Student: An arginine in a loop borders a largely hydrophobic site on bacterial phosphoglycolate phosphatase. How does this 89-residue minibinder meet it?

The target sequence: MKHQAVIFDVDGTLLDSLEDLADSMDTVLRQNNFPVHSLDRYKYFVGNGMENLVRRALPEERRSDEALVAECFDRMREEYANRWNAKTRLYEGIPELLDALAGLNVRISVLSNKPHDFTRKVVGELLGRWRFDHVFGERMSVPRKPDPAAALEIAGLSGISPGRFLYLGDTATDMRTATAAGMFAVGALWGFRTADELLSAGAMALIRNPLELLPLL

The starting binder: RRSSSSSDDDDDEIDAELAQRRLATGNRLIADAGSDLEEFIEPQIQLFALAHRIEEQGGDEALAKELNRRARELNRELRRRIRERERRR

This is the structural model for those sequences.
């Protein structure tokens, strides 16, 4: 095998979480009498941190109001804490992929720009059948994706060279993270963004179904 | 991984024929400037998959490397076409 380990994004890659994120944010927007958004728009808000999702969901003229952003962020965290598993499910094929990786003794980890507490919670609750070496969300002491620091941290802790990692994600942010870390960037076409975006950001392979990751190992 | 039976020789011949067809598909896509970008996705998946199967079965390593290289070439050509389209906007 050319690769011994895999890093996974969560939202749009392992977990079909868009509706719960969108429903949470739309609730906050309605409470402030602001316009809500289609799910297609939320696909472009997710992936660069929850504060960024909040800021981008606000009306354009309000996005620089830091007090409003902070207030809406607190409300979003409260709302999402109560909704995160209402509709969120694993994507089809993910259980089979994770079972296959375990059977091949491939090391697996999670790296997400979702807040660290939520990342640990959703992975523990929905993906607890599988042993992940590391489960990292957004942490105050570590720059978030596309900065490669957290991906390189996972490689360092594993004792596995970055060049022996597959990085599976569904956004440009993931592809840039993988490329910057010297990992093999794999675009998940079942997630939030288009093949065009993933390729432009440096995807080295695209897959339509989770099990198509196995030939890349 | 390694095989020594006549059925393994038949599998190698079948894989070589399939590889030639998949490499030819890649060549056509690259040569046809009018190819839809979506048409590249399934061929690059199929090239990686065949390379993996050949490696897993202890088959022709040089052929597996060629298939992997072509799959990466398809993705590079896609990136080139996307950049060219963006420059023309």
């Amino acid at each position: 095998m050319k690769h011994q380990a895999v890093i996974f994004d969560v939202d749009g890659t392992l977990l079909d979480s868009l509706e719960d994120l969108a429903d949470s944010m739309d609730t906050v927007l309605r409470q402030n009498n602001f316009p809500v958004h289609s799910l297609d728009r939320y696909k472009y808000f997710v992936g660069n941190g929850m504060e960024n999702l909040v800021r981008r969901a606000l009306p354009e003229e309000r996005r620089s109001d830091e007090a409003l952003v902070a207030e809406c962020f607190d409300r979003m965290r409260e709302e999402y804490a109560n909704r995160w598993n209402a509709k969120t499910r694993l994507y089809e094929g993910i259980p089979e992929l994770l079972d296959a990786l375990a059977g091949l003794n491939v090391r697996i980890s999670v790296l997400s720009n979702k807040p660290h507490d939520f990342t640990r919670k959703v992975v523990g609750e929905l993906l607890g059948r599988w042993r992940f070496d590391h489960v990292f969300g957004e942490r105050m002491s570590v720059p978030r994706k596309p900065d490669p620091a957290a991906a390189l941290e996972i490689a360092g802790l594993s004792g596995i060279s970055p060049g022996r990692f597959l990085y599976l994600g569904d956004t440009a942010t993931d592809m840039r993270t993988a490329t910057a870390a010297g990992m093999f960037a794999v675009g998940a076409l079942w997630g939030f963004r288009t093949a065009d975006e993933l390729l432009s950001a440096g995807a080295m392979a695209l897959i339509r179904n989770p099990l198509e990751l196995l030939p890349l190992l | 991984r390694r095989s020594s039976s006549s059925s393994d020789d038949d599998d190698d011949e079948i894989d070589a024929e399939l590889a030639q067809r998949r490499l030819a598909t890649g060549n056509r896509l690259i040569a046809d400037a009018g190819s839809d970008l979506e048409e590249f996705i399934e061929p690059q998946i199929q090239l990686f998959a065949l390379a993996h199967r050949i490696e897993e079965q202890g088959g022709d390593e040089a052929l597996a490397k060629e298939l992997n290289r072509r799959a990466r070439e398809l993705n590079r050509e896609l990136r080139r076409r996307i950049r060219e389209r963006e420059r023309r906007r």

Tutor: That is the target's Arg208, which pairs with Glu42 on the binder's second helix. This helix also lies against the target strand around Leu206, while the third covers the target's Leu199 and Met204. All structures and binding effects here are computed, and only experiments could confirm them.

Student: Is I45V an upgrade?

Tutor: No, it is a large predicted downgrade. The binder's Ile45 rests against target Arg208 and Glu212. Valine is only a methylene smaller, yet the variant has no reliable placement on the target, suggesting that this packing needs isoleucine's reach.

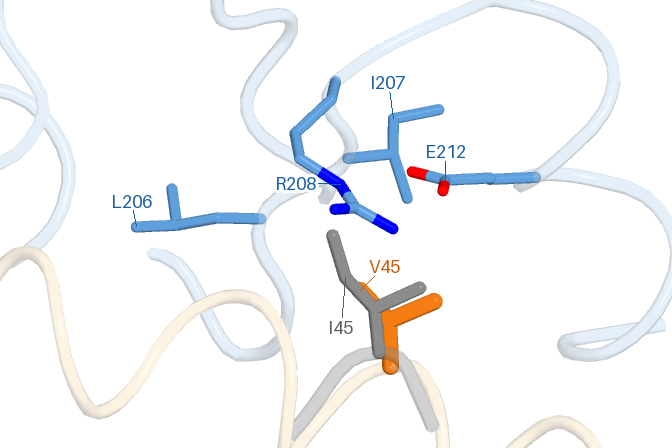
I45V, with the old side chain gray, the new one orange, and target Leu206, Ile207, Arg208 and Glu212 blue. Here and below, any dashes link polar atoms that lie close in one sampled model; only those that persist from model to model count as bonds in the text.

Student: Does F48V make this a better binder?

Tutor: No, a much worse one, by prediction. The binder's Phe48 lies on target Ala205 and Leu216, and with valine no convincing complex emerges. A short, branched side chain probably cannot span that hydrophobic patch.

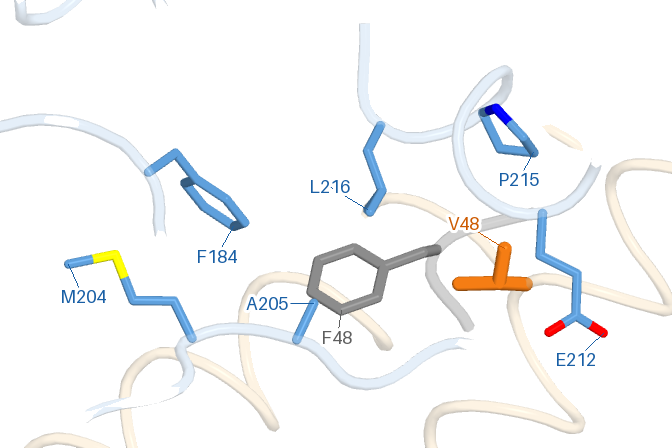
F48V among target residues including Ala205, Pro215 and Leu216.

Student: Does the I41D variant outperform the starting design?

Tutor: No, it is predicted to underperform badly. The binder's Ile41 nestles against target Leu189 and Arg208, whereas the aspartate variant finds no definite pose. An acid might seem to suit arginine, but burying charge beside leucine likely costs too much.

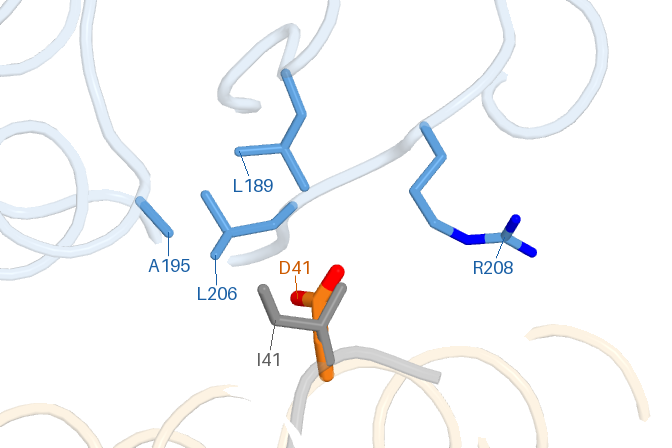
I41D overlaid on the earlier pose, with target Leu189, Leu206 and Arg208.

Student: True or false: with Q44L, the binder no longer binds as well.

Tutor: True, its computed binding is far weaker. The binder's Gln44 touches target Leu206 and hydrogen-bonds to its backbone. With leucine, the binder's placement becomes uncertain, perhaps because that backbone is left without a polar partner.

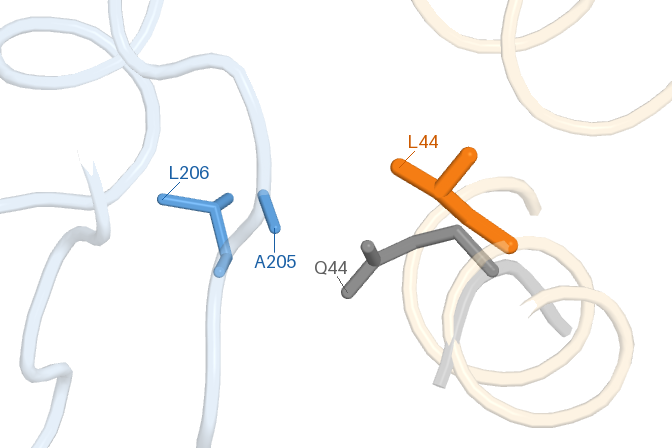
Q44L overlaid on the earlier pose, with target Ala205 and Leu206.

Student: Choose one label for I82V: beneficial, detrimental, or neutral.

Tutor: Beneficial, and strongly so in the prediction. On the binder's third helix, Ile82 contacts target Asp196, Leu199 and Ser200. Valine keeps the latter two, and binder Arg83 gains a hydrogen bond to the Ser200 backbone. Less bulk may let the helix settle better. This variant becomes the working design.

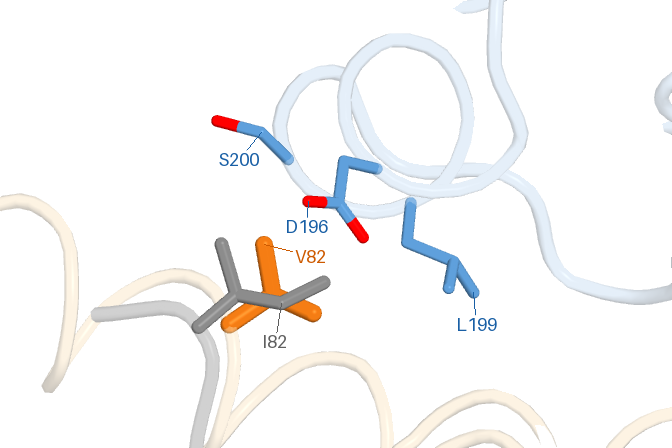
I82V beside target Asp196, Leu199 and Ser200.

Student: With N68M, is binding tightened or loosened?

Tutor: Loosened considerably, by the look of the prediction. Asn68, on the binder's third helix, only grazes target Lys2, and methionine makes no lasting contact. So small a change in contacts does not explain the drop.

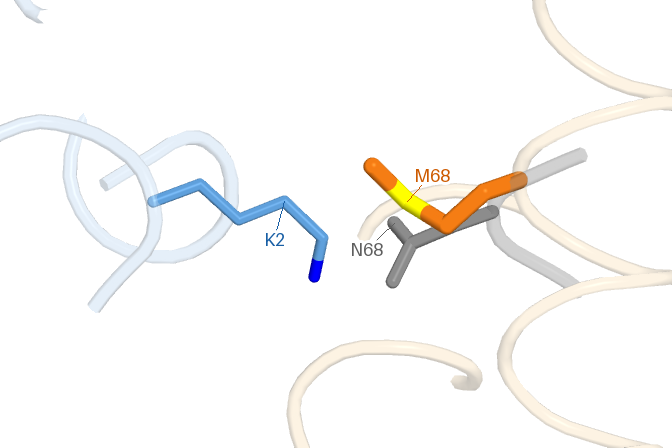
N68M with target Lys2.

Student: Is I41V an upgrade?

Tutor: No, a steep computed downgrade. In the working design, Ile41 reaches target Leu189, Leu206 and Arg208. Valine stays hydrophobic but misses Leu206, so it may fill this space less completely.

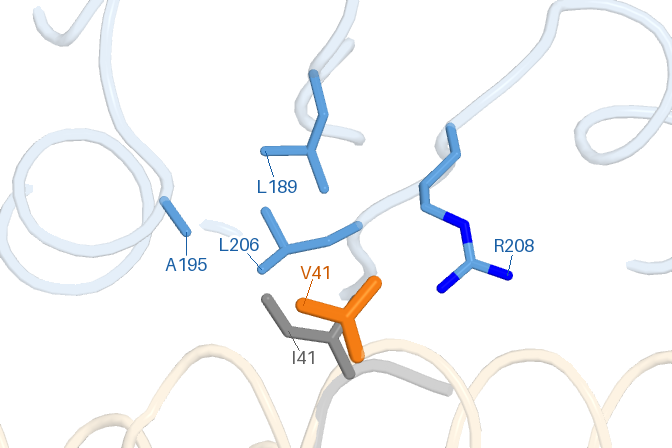
I41V with target Leu189, Ala195, Leu206 and Arg208.

Student: Does L37I/K65A/R72L make a better binder?

Tutor: Yes, it is predicted to, and all three substitutions join the working design. Binder residue 37 brushed target Asp196 and now brushes Leu199 too, while residue 65 remains out of steady contact. Leu72 takes over arginine's contact with target Phe184, a plausible hydrophobic match, though no substitution can be credited alone. Binder Ile41 loses target Leu206, so that contact cannot be the whole explanation for I41V.

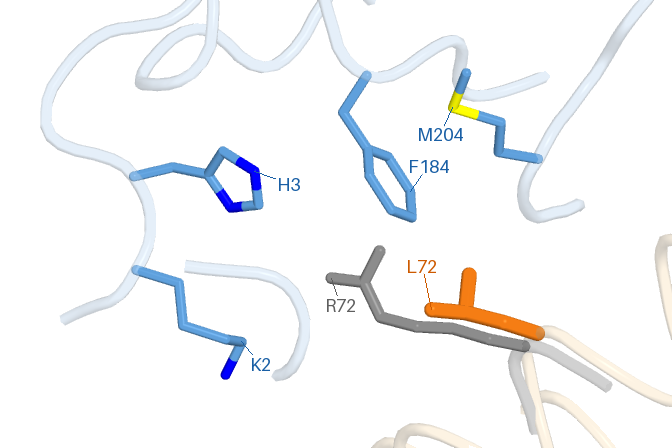
R72L with target Lys2, His3, Phe184 and Met204.

Student: Does the E38D variant outperform the working design?

Tutor: No, they are predicted to perform alike. The binder's Glu38 only skims target Arg208 here, so the shorter aspartate probably gives up little by losing touch. Glu38 stays.

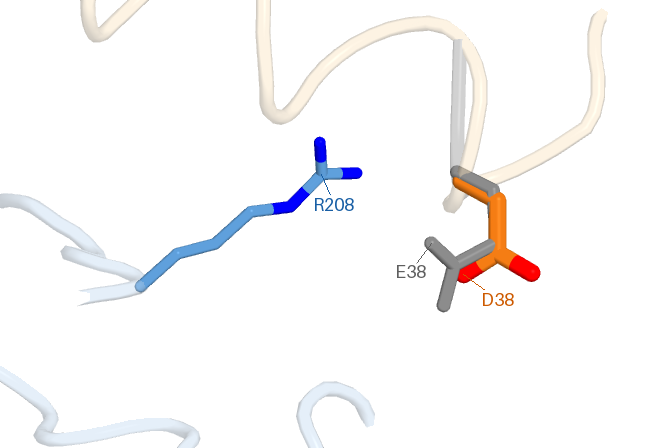
E38D with target Arg208.

Student: True or false: L78V/R79L/R83Q binds less well than the working design.

Tutor: True, far less well as modelled, with no dependable pose. In the working design, Leu78 and Arg79 cover target Leu199, while Arg79 and Arg83 hydrogen-bond to the target backbone at Ala203 and Ser200, respectively. Valine shortens the packing, leucine's side chain cannot donate a hydrogen bond, and glutamine has less reach. Any of these could contribute.

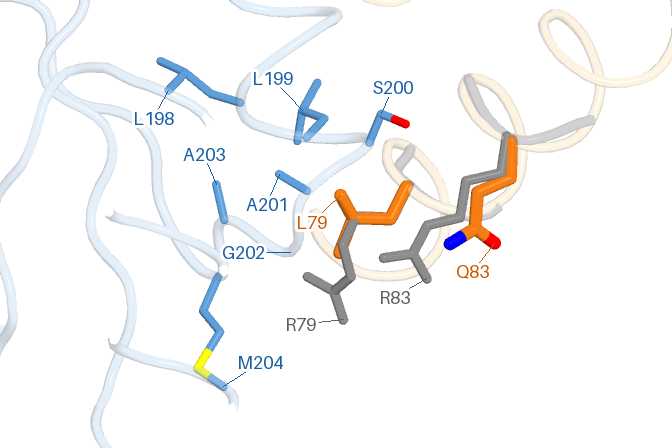
R79L/R83Q overlaid on the earlier pose, with target Leu198 through Met204.

Student: Is I37E beneficial, detrimental, or neutral?

Tutor: Detrimental, by a wide computed margin. The binder's Ile37 lightly touches target Asp196 and Leu199. Glutamate brings a negative charge close to Asp196, and binder Val82 loses its hold on target Leu199 and Ser200. Repulsion plausibly unsettles this end of the interface.

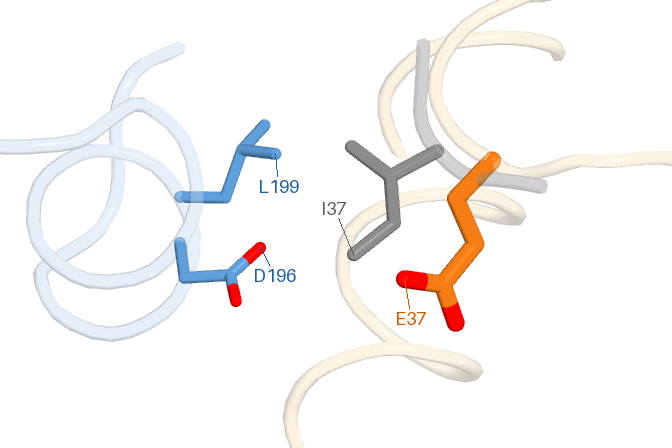
I37E with target Asp196 and Leu199.

Student: Does R79Y tighten or loosen binding?

Tutor: It loosens it sharply, going by the prediction. The binder's Arg79 lies along target Leu199 and Gly202 and bonds to the Ala203 backbone. Tyrosine touches only target Ser200, which binder Arg83 now lets go of. A rigid ring seems unable to reach the backbone as a flexible polar chain does.

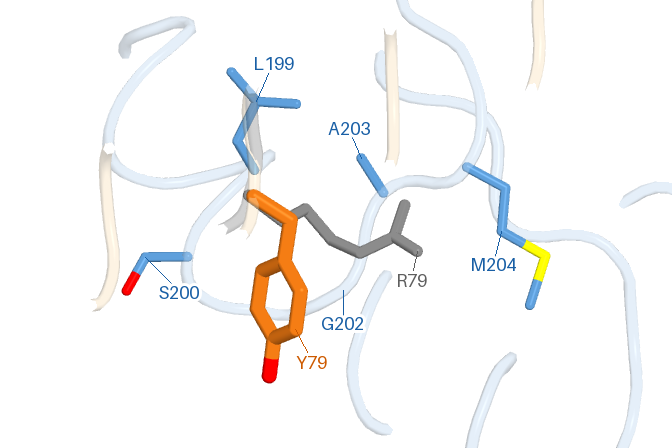
R79Y with target Leu199, Ser200, Gly202 and Ala203.

Student: Is L78M an upgrade?

Tutor: Yes, a predicted upgrade, and it is carried forward. Like leucine, the binder's Met78 sits on target Leu199, but its flexibility may let both helices seat better. Binder Ile41 regains target Leu206, binder Gln44 meets target Ala205, and binder Asn75 adds a hydrogen bond to the target's Ala203 backbone. Binder Arg83 gives up its packing against target Ser200.

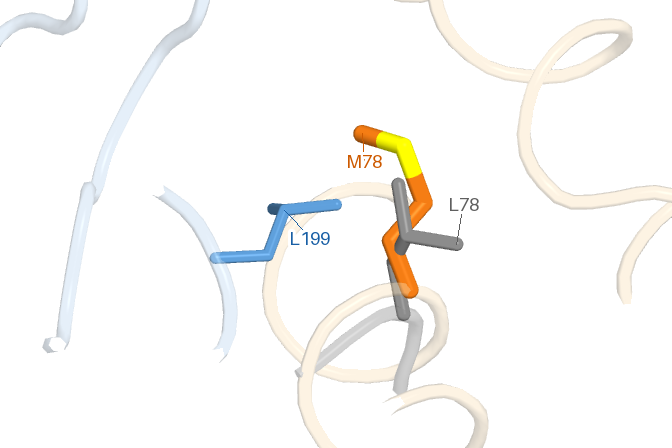
L78M with target Leu199.

Student: Does H52Y make it a better binder?

Tutor: No, its expected binding is about the same. The binder's His52 leans on target Pro215. Tyrosine adds target Leu214, but the salt bridge from binder Glu55 to target Lys2 disappears, possibly cancelling the gain. His52 stays.

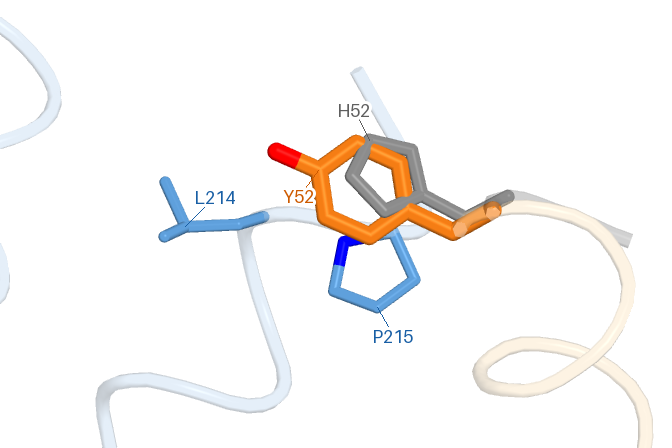
H52Y with target Leu214 and Pro215.

Student: Does E55R/L72T/N75R outperform the working design?

Tutor: No, their computed binding is similar, so it is not kept. Binder residues 55 and 72 lose target Lys2 and Phe184, respectively. Arg75 rests against target Ala203 and Met204, where asparagine made backbone hydrogen bonds. Meanwhile, binder Arg79 trades its bond to Ala203 for bonds to the target backbone at Leu199 and Ser200, which may compensate.

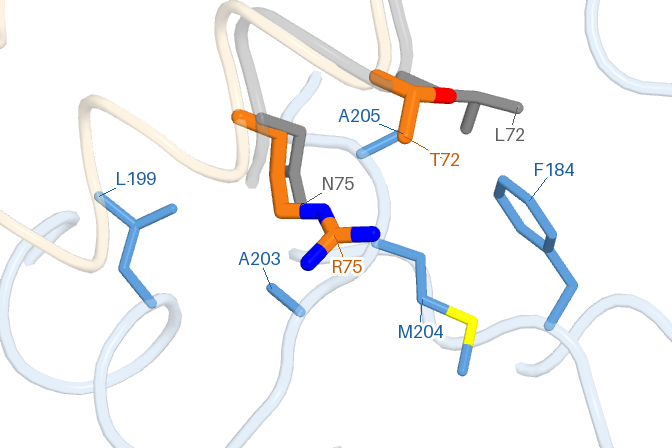
L72T/N75R with target Phe184, Ala203 and Met204.

Student: True or false: with Q44A/F48R/R79Q, the binder no longer binds as well.

Tutor: False; it is predicted to bind about as well, though it is not adopted. Binder Ala44 loses glutamine's contacts, but Arg48 takes over the hydrogen bond to target Leu206 while still reaching Leu216. Binder Gln79 preserves the contact with target Leu199 and the bond to Ala203, although Glu55 loses its salt bridge. Apparently, another binder position can satisfy the Leu206 backbone.

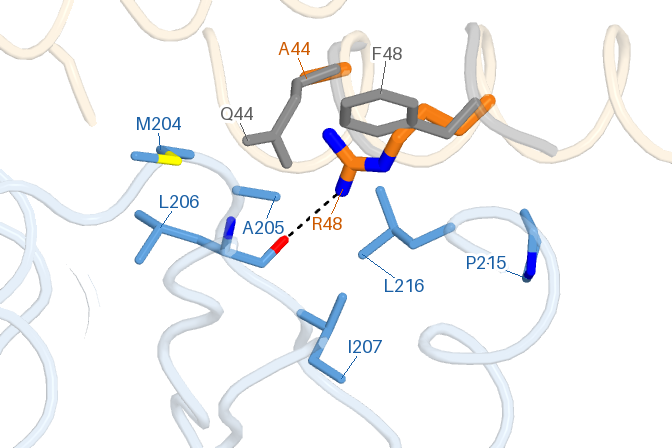
Q44A/F48R with target Ala205, Leu206 and Leu216.

Student: Which label fits E86K: beneficial, detrimental, or neutral?

Tutor: Neutral, as computed. Either side chain at binder position 86 hydrogen-bonds to target Ser200, whose hydroxyl can donate or accept. That may be why reversing the charge matters little. Glu86 stays.

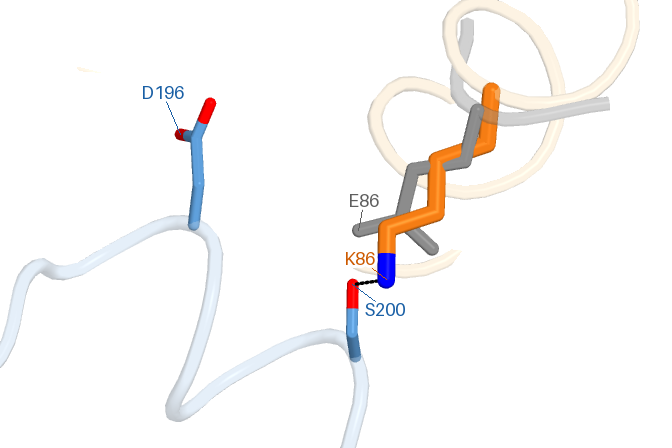
E86K with target Asp196 and Ser200.

Student: With E38R/F48I/E55L, is binding tightened or loosened?

Tutor: Greatly loosened, the prediction suggests. The working design's Glu38 now forms a salt bridge with target Arg208, as its Glu55 does with target Lys2, and both bridges vanish. Binder Ile48 leaves target Ala205 and Leu216, merely grazing Leu206 and Glu212. Binder Ile41 also loses target Leu189, and Gln44 its backbone bond. Position 48 is a suspect, given F48V, but its effect is not isolated.

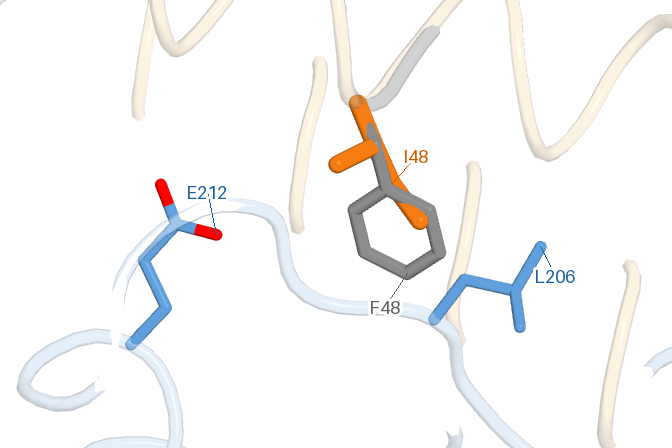
F48I with target Leu206 and Glu212, the old binder overlaid on the new pose.

Student: Which design comes out best?

Tutor: The one carrying L37I/K65A/R72L/L78M/I82V. It has a confidently modelled interface and is predicted to bind far better than the start.

Its sequence: RRSSSSSDDDDDEIDAELAQRRLATGNRLIADAGSDIEEFIEPQIQLFALAHRIEEQGGDEALAAELNRRALELNREMRRRVRERERRR

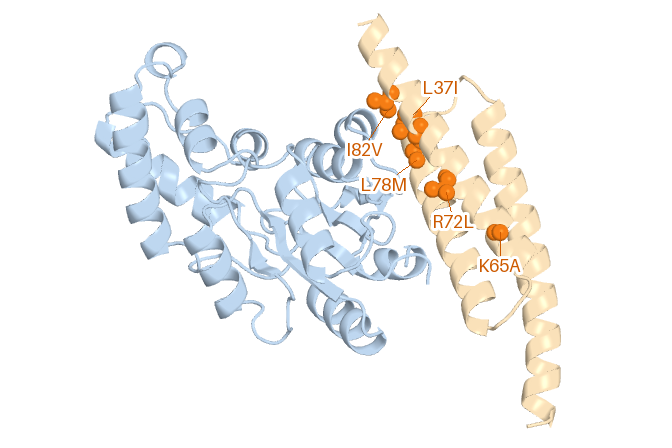
The final complex, target pale blue and binder pale orange, with side chains that differ from the start as orange spheres.

Student: So what does this target want from a binder?

Tutor: On the binder's second helix, the predictions favor isoleucine at 41 and 45, and a side chain at 48 long enough to reach target Leu216. They also favor a hydrogen bond to the target's Leu206 backbone, from Gln44 or, in one combination, Arg48. Binder glutamates at 38 and 42 complement target Arg208.

On the third helix, they favor methionine at 78 and compact valine at 82 against target Leu199, with a flexible hydrogen-bond donor at 79 and Arg83 addressing the nearby target backbone. Binder positions 52 and 86 tolerate the substitutions tried, as do 55, 72 and 75 when changed together.

They disfavor valine at binder positions 41, 45 and 48, an acid at 41 or at 37 near target Asp196, leucine at 44, tyrosine at 79 and, for unclear reasons, methionine at 68. Overall, they favor closely fitted hydrophobic side chains alongside polar ones that satisfy the target's exposed backbone.